Client: What surface of the target does this nanobody cover?

Consultant: A patch of strands and loops on a cupin from Halococcus, reached mainly through the nanobody's three CDR loops. All structures and binding effects here come from evaluating computer models, not from measurement.

Client: I have the sequences, numbered sequentially rather than by an antibody scheme.

Target: MSQRTEALLRRADGIEYEPVDAADGLEKGVLVDEARGAPNFAIRRFTLAAGGDVPKHTNEVEHEQYVLSGEYTVGIGDEEHTVSAGDSLLIPAGVVHWYRNEGEQEGAFICAVPNGDDAIELEE

Starting nanobody: DVQLVESGGGLVQPGGSLRLSCAYSGSGLTLIRADWYRQAPGKERELVAGILVDILGGADSTNYADSVKGRFTISRDSAKNTVYLQMNSLKPEDTAVYYCNADMANPEVLDEYWGQGTQVTVSS

In silico complex, binder last:
Amino acid sequence: MSQRTEALLRRADGIEYEPVDAADGLEKGVLVDEARGAPNFAIRRFTLAAGGDVPKHTNEVEHEQYVLSGEYTVGIGDEEHTVSAGDSLLIPAGVVHWYRNEGEQEGAFICAVPNGDDAIELEE
Amino acid sequence: DVQLVESGGGLVQPGGSLRLSCAYSGSGLTLIRADWYRQAPGKERELVAGILVDILGGADSTNYADSVKGRFTISRDSAKNTVYLQMNSLKPEDTAVYYCNADMANPEVLDEYWGQGTQVTVSS
């Protein structure tokens, strides 16, 4: 009873965005996450500046994404895709991916990711 | 053009400590993953510790060989372009040449690099 999650509304202008150091022109805003009472996954919003990019990398968990604006390239495994507003992505755990915004408009996407899955305990 | 340079090896008594450093430079690339391997004379090279960088600003993931868990800690300092291996409670069986191995990337490339190795000798 004492640990129930409370409802939360965050206004768009109250989100603090910070540069992602490993990428060029990528900023991250954490919308809702475990620290704010979300028990299972976080929702983040990213912006990718015109001319920006994110290097090839992998993650230990899957990422689900929804494109909000712009038109940019996403590499997933051996394929490249141009994405635009309304597109949805699944990036499986362990799959190499990268982003490049060769357009003139800022790209933006929502990214959902499981809480603490980098610390998933394995039974022996 | 990418170089990985290990340092910090040497001769130490059992129970002692050493910190190995792996400086990466000259790349224009981003560190994605780093591992420490070791190879003792007459033995196969074995993974000691690894770190996977969370490019989107989350927590890095680390893993360790069973033989070093609780004694060794891998870490990094991105401002110094360096990966560390803190080795405590050293034993004679830790004697080996230690190698830094890393994946470095941008949107076009993801390549693996090896350092030249640094000798660690644990003897009474």

The starting design is our incumbent until something beats it. Does the A105L variant, in CDR3, bind more tightly?

Consultant: No, far less tightly, by prediction. The alanine rests against target K56, and with leucine no reliable complex emerges. There may be little room there.

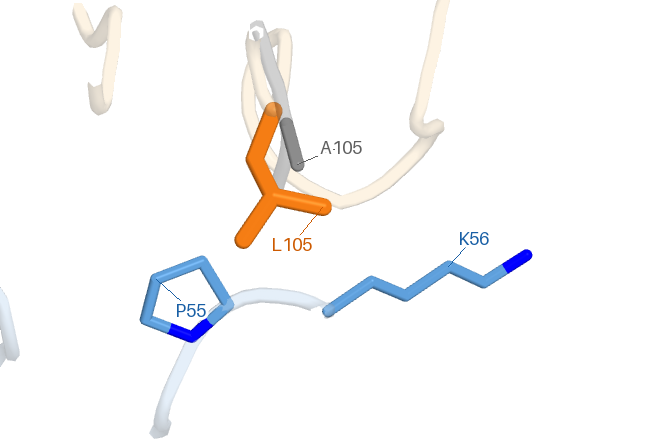
A105L overlaid on the earlier pose near target P55 and K56, with the old side chain gray, the new one orange and target residues blue. These views use one predicted model apiece and draw its polar contacts as dashes; the description keeps to bonds found in a majority of the models.

Client: Would G57D/A105D be a stronger or weaker candidate?

Consultant: Much weaker, the predictions say. The CDR2 glycine only grazes target V20 and K28, while the alanine meets K56. Nearby lysines might seem to suit aspartates, yet no convincing pose forms, and neither replacement can be blamed alone.

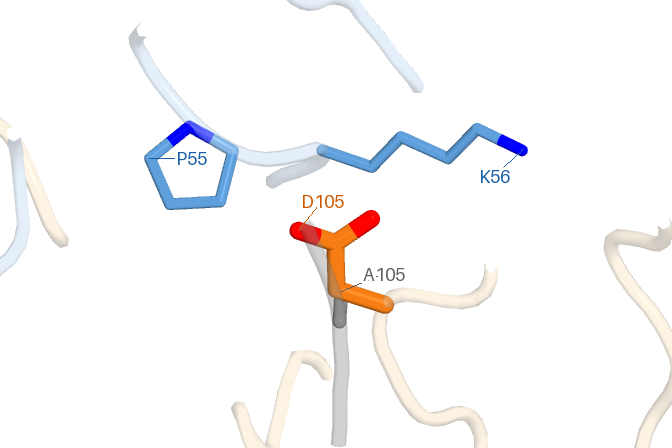
A105D beside target P55 and K56.

Client: Is I32Q, in CDR1, tolerated without loss of affinity?

Consultant: No, predicted affinity falls sharply. Isoleucine lies against target H57, and glutamine leaves the docking uncertain. That contact probably needs a nonpolar side chain.

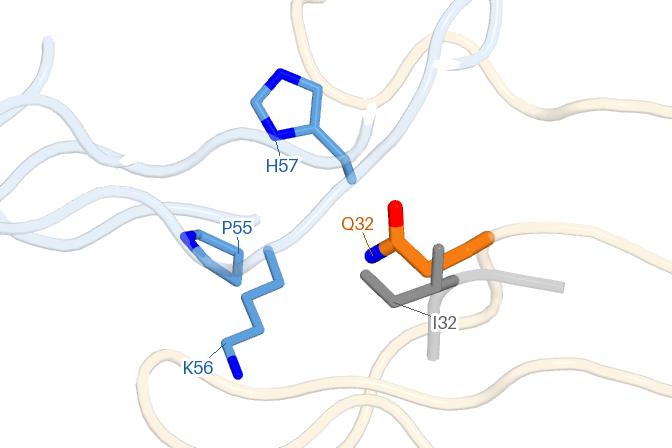
I32Q with target P55, K56 and H57.

Client: Does D54E/L56Q, in CDR2, tighten binding?

Consultant: No, predicted binding is about equal, so the incumbent stays. Like leucine, glutamine touches target F46, but it adds hydrogen bonds to H57, H97 and Y99, and its backbone bond moves from K28 to R44. Meanwhile the glutamate nears the like-charged target E60, possibly cancelling any gain.

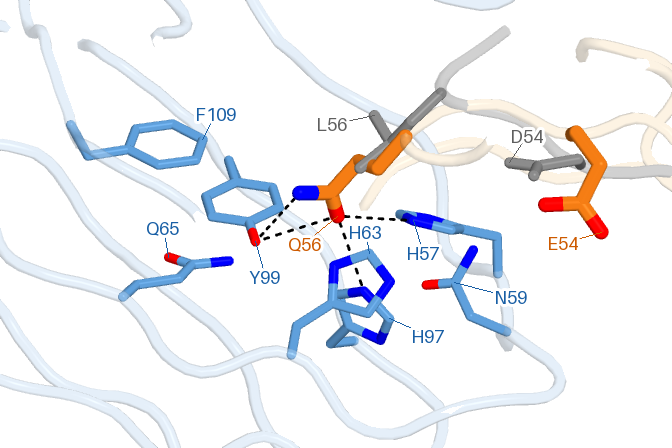
D54E/L56Q among target H57, N59, H63, H97 and Y99.

Client: What kind of candidate is G58I, also in CDR2?

Consultant: Stronger in the predictions, and it becomes the incumbent. Glycine scarcely reaches target K28, whereas isoleucine settles against V113 and N115, plausibly burying more nonpolar surface. The pose shifts too: binder D54 forms a salt bridge with target K28, and the backbone of binder L56 switches from K28 to R44, although some contacts elsewhere lapse.

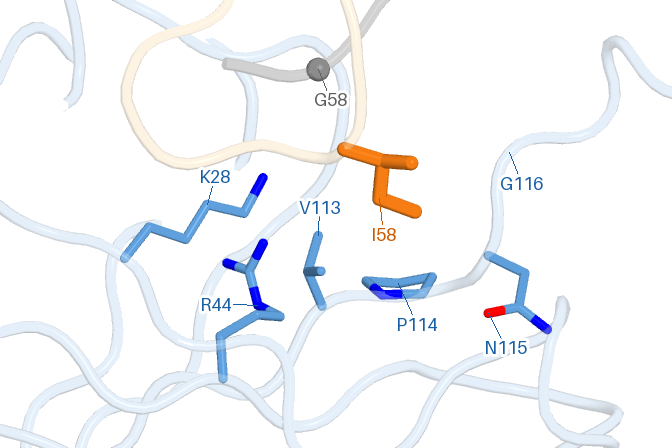
G58I with target K28, R44, V113 and N115.

Client: Is G57E tolerated?

Consultant: No, much of the predicted affinity goes. In the incumbent, this glycine's backbone hydrogen-bonds to target K28 and R44. Glutamate gives no dependable pose, perhaps because the loop needs glycine's small size or flexibility.

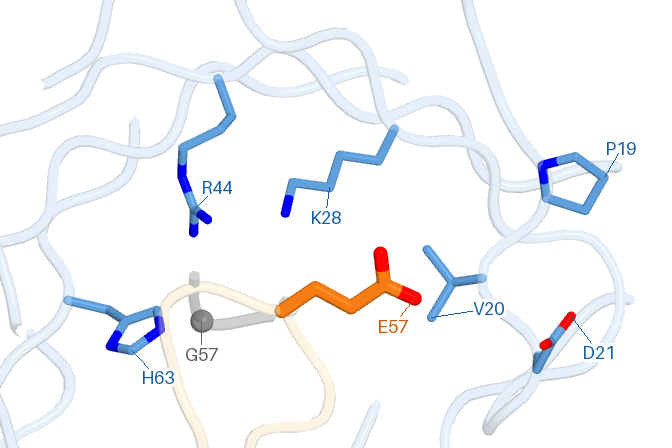
G57E near target V20, K28 and R44.

Client: Does P107W, in CDR3, bind more tightly?

Consultant: Yes, the model has it tighter, making it the new incumbent. Tryptophan meets the same target residues as proline, D53, W98 and R100, but its broad ring presumably covers them better. Binder T30 regains contact with target A22, while binder E108 loses its salt bridge to target R100.

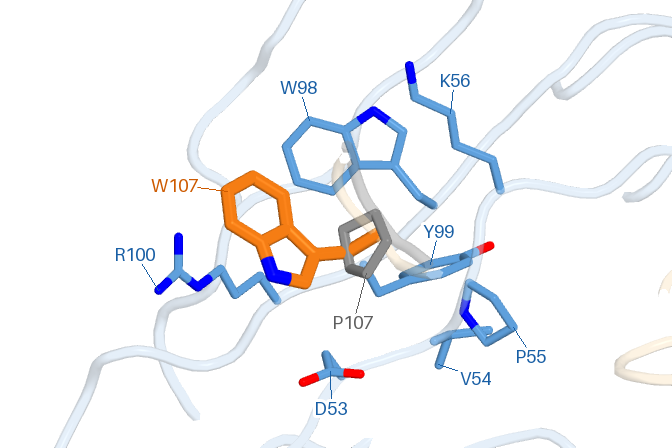
P107W against target D53, W98 and R100.

Client: Would I58Q/W107L be stronger or weaker?

Consultant: Weaker, by prediction. Glutamine keeps target V113 but trades N115 for a hydrogen bond to the P114 backbone. Leucine retains tryptophan's partners with a smaller surface. Either replacement could be the cost.

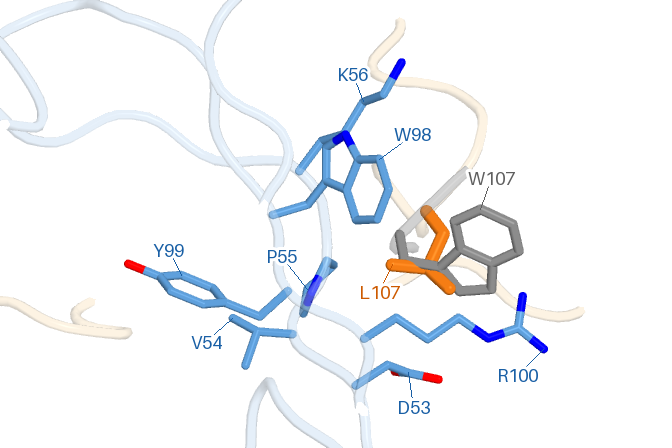
W107L against target D53, W98 and R100.

Client: Does affinity survive I55V/N106R?

Consultant: No, a large loss is predicted. In CDR2, the isoleucine nestles against target A22, P55 and H57; in CDR3, the asparagine bonds backbone to backbone with target K56. No credible complex remains. Shorter reach or added positive charge might be responsible.

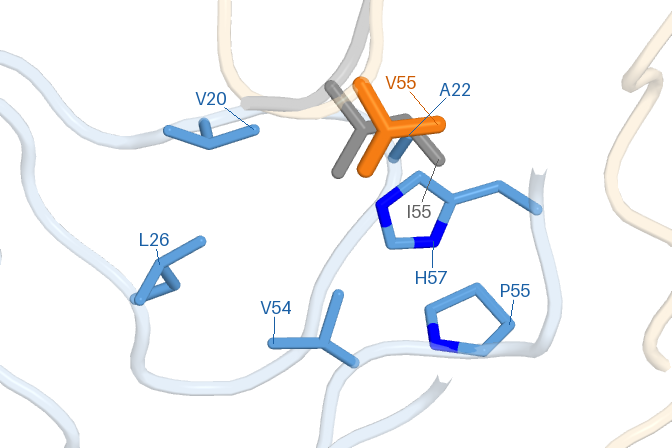
I55V with target A22, P55 and H57.

Client: Does E108P, in CDR3, bind more tightly?

Consultant: No, it is modelled as far looser. The glutamate's backbone hydrogen-bonds to target K56, and with proline the binder finds no settled position. Proline lacks an amide hydrogen and restricts the backbone, either of which could break that bond.

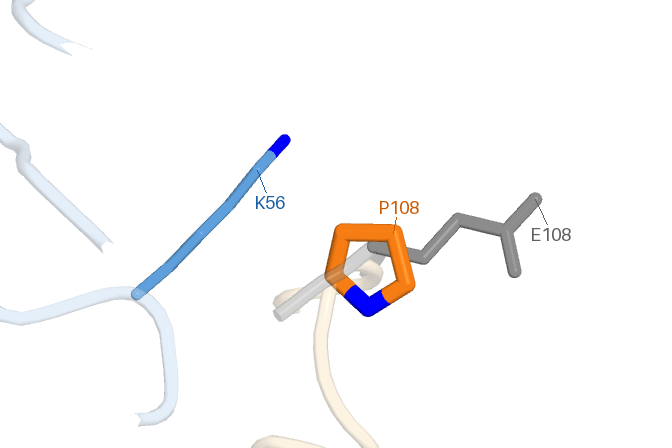
E108P overlaid on the earlier pose beside target K56.

Client: How does N106P rate as a candidate?

Consultant: Far weaker in the predictions, with no trustworthy pose. The asparagine's main chain pairs with that of target K56, and proline probably disrupts the pairing.

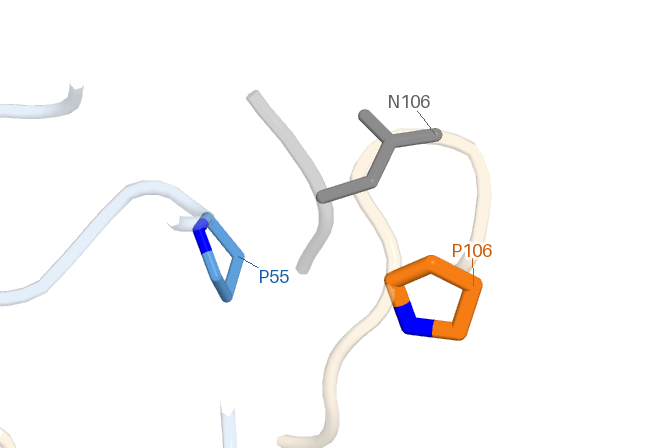
N106P beside target P55.

Client: Is I58L tolerated?

Consultant: Yes, with predicted affinity essentially unchanged, so isoleucine stays. Both side chains touch target V113 and N115, suggesting that nonpolar bulk matters more than exact branching.

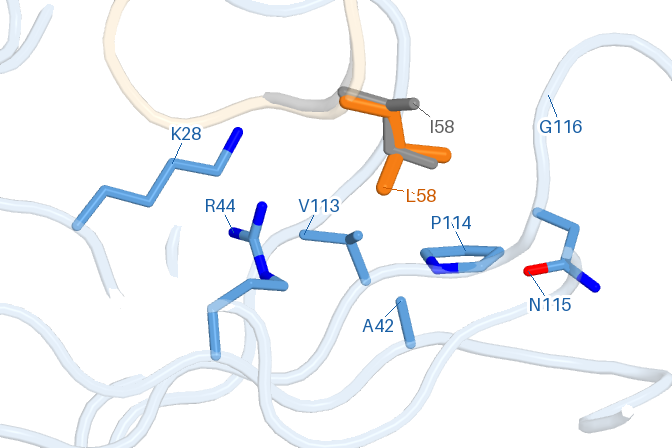
I58L with target V113, P114 and N115.

Client: Does D54K bind more tightly?

Consultant: No, much less tightly, as computed. Aspartate's salt bridge with target K28 gives way to one between lysine and target E60, and binder I58 loses target N115. The new pairing may draw the loop out of its better position.

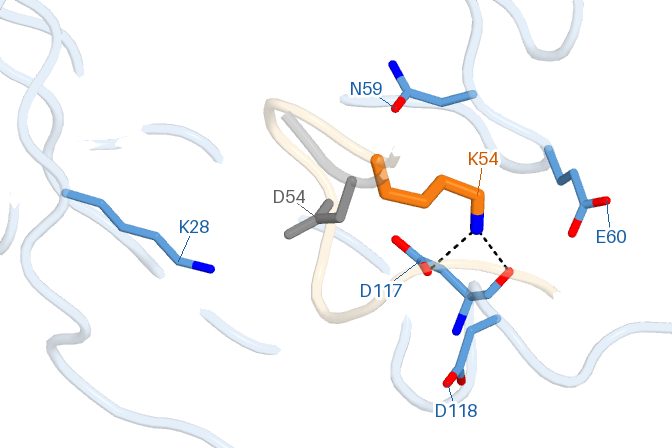
D54K with target K28, N59 and E60.

Client: Would I55K/I58A be stronger or weaker?

Consultant: Far weaker, as modelled. One isoleucine contacts target A22, P55 and H57, the other V113 and N115. Charging the first and shrinking the second leaves no plausible docking, likely through lost nonpolar packing, though their shares are unknown.

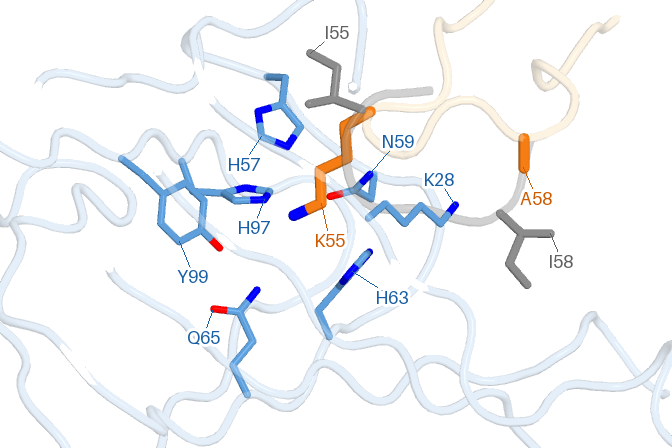
I55K/I58A overlaid on the earlier pose near target K28, H57 and N59.

Client: Is L56T/V109T tolerated?

Consultant: Yes, and predicted affinity even improves, so it becomes the incumbent. T56 keeps leucine's contact with target F46 and its backbone bond to R44, gives up Y99, and hydrogen-bonds to H57 and N59. Binder position 109, in CDR3, only brushes target K56 before and after. The new bonds are the likelier explanation, but neither replacement appears alone.

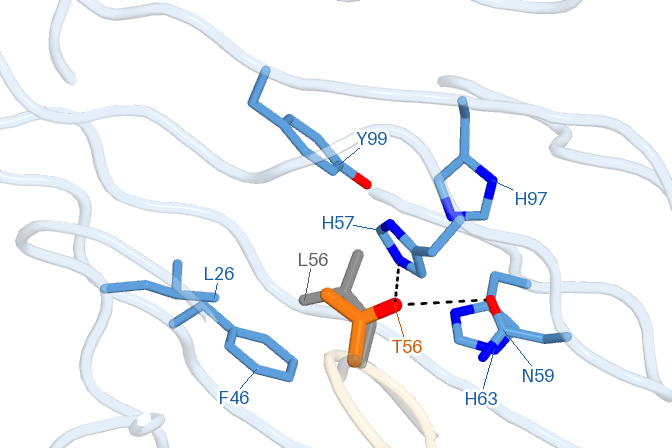
L56T among target F46, H57, N59 and Y99.

Client: Does D54W/W107F bind more tightly?

Consultant: No, predicted binding is far poorer, with no clear pose. By now the aspartate hardly touches target K28, while tryptophan covers D53, W98 and R100. Crowding in CDR2 or the smaller ring in CDR3 could be at fault; the contacts cannot settle it.

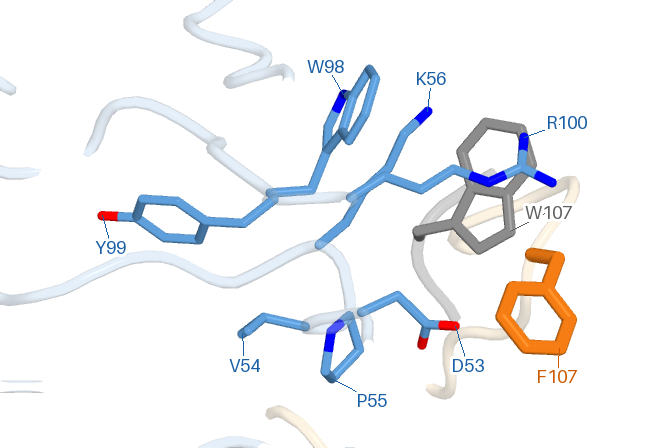
W107F overlaid on the earlier pose near target D53, W98 and R100.

Client: Which design comes out best overall?

Consultant: The one carrying L56T/G58I/P107W/V109T. It is predicted to bind far better than the start, with moderate confidence in its interface.

Final nanobody: DVQLVESGGGLVQPGGSLRLSCAYSGSGLTLIRADWYRQAPGKERELVAGILVDITGIADSTNYADSVKGRFTISRDSAKNTVYLQMNSLKPEDTAVYYCNADMANWETLDEYWGQGTQVTVSS

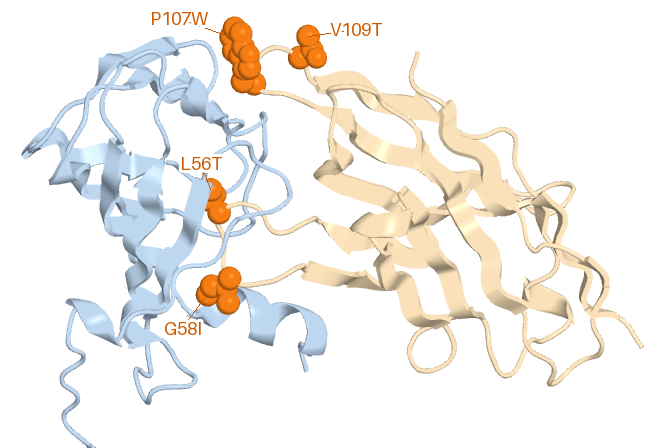
The final complex, with the target pale blue, the binder pale orange and the side chains that differ from the start as orange spheres.

Client: So what does this target want from a binder?

Consultant: The predictions favor tryptophan at binder position 107, over target D53, W98 and R100, and isoleucine or leucine at 58, against target V113. They favor keeping binder I32 and probably I55 against the patch around target H57. At binder 56, threonine seems to suit a partly polar site, touching target F46 while bonding to H57 and N59, though its gain comes alongside V109T.

Backbone bonds appear just as important: binder G57 with target K28 and R44, and binder N106 and E108 with target K56. The models favor keeping that glycine and a small residue at binder 105, and avoiding proline at 106 or 108, glutamine at 32 and lysine at 54, even though that lysine finds a salt bridge.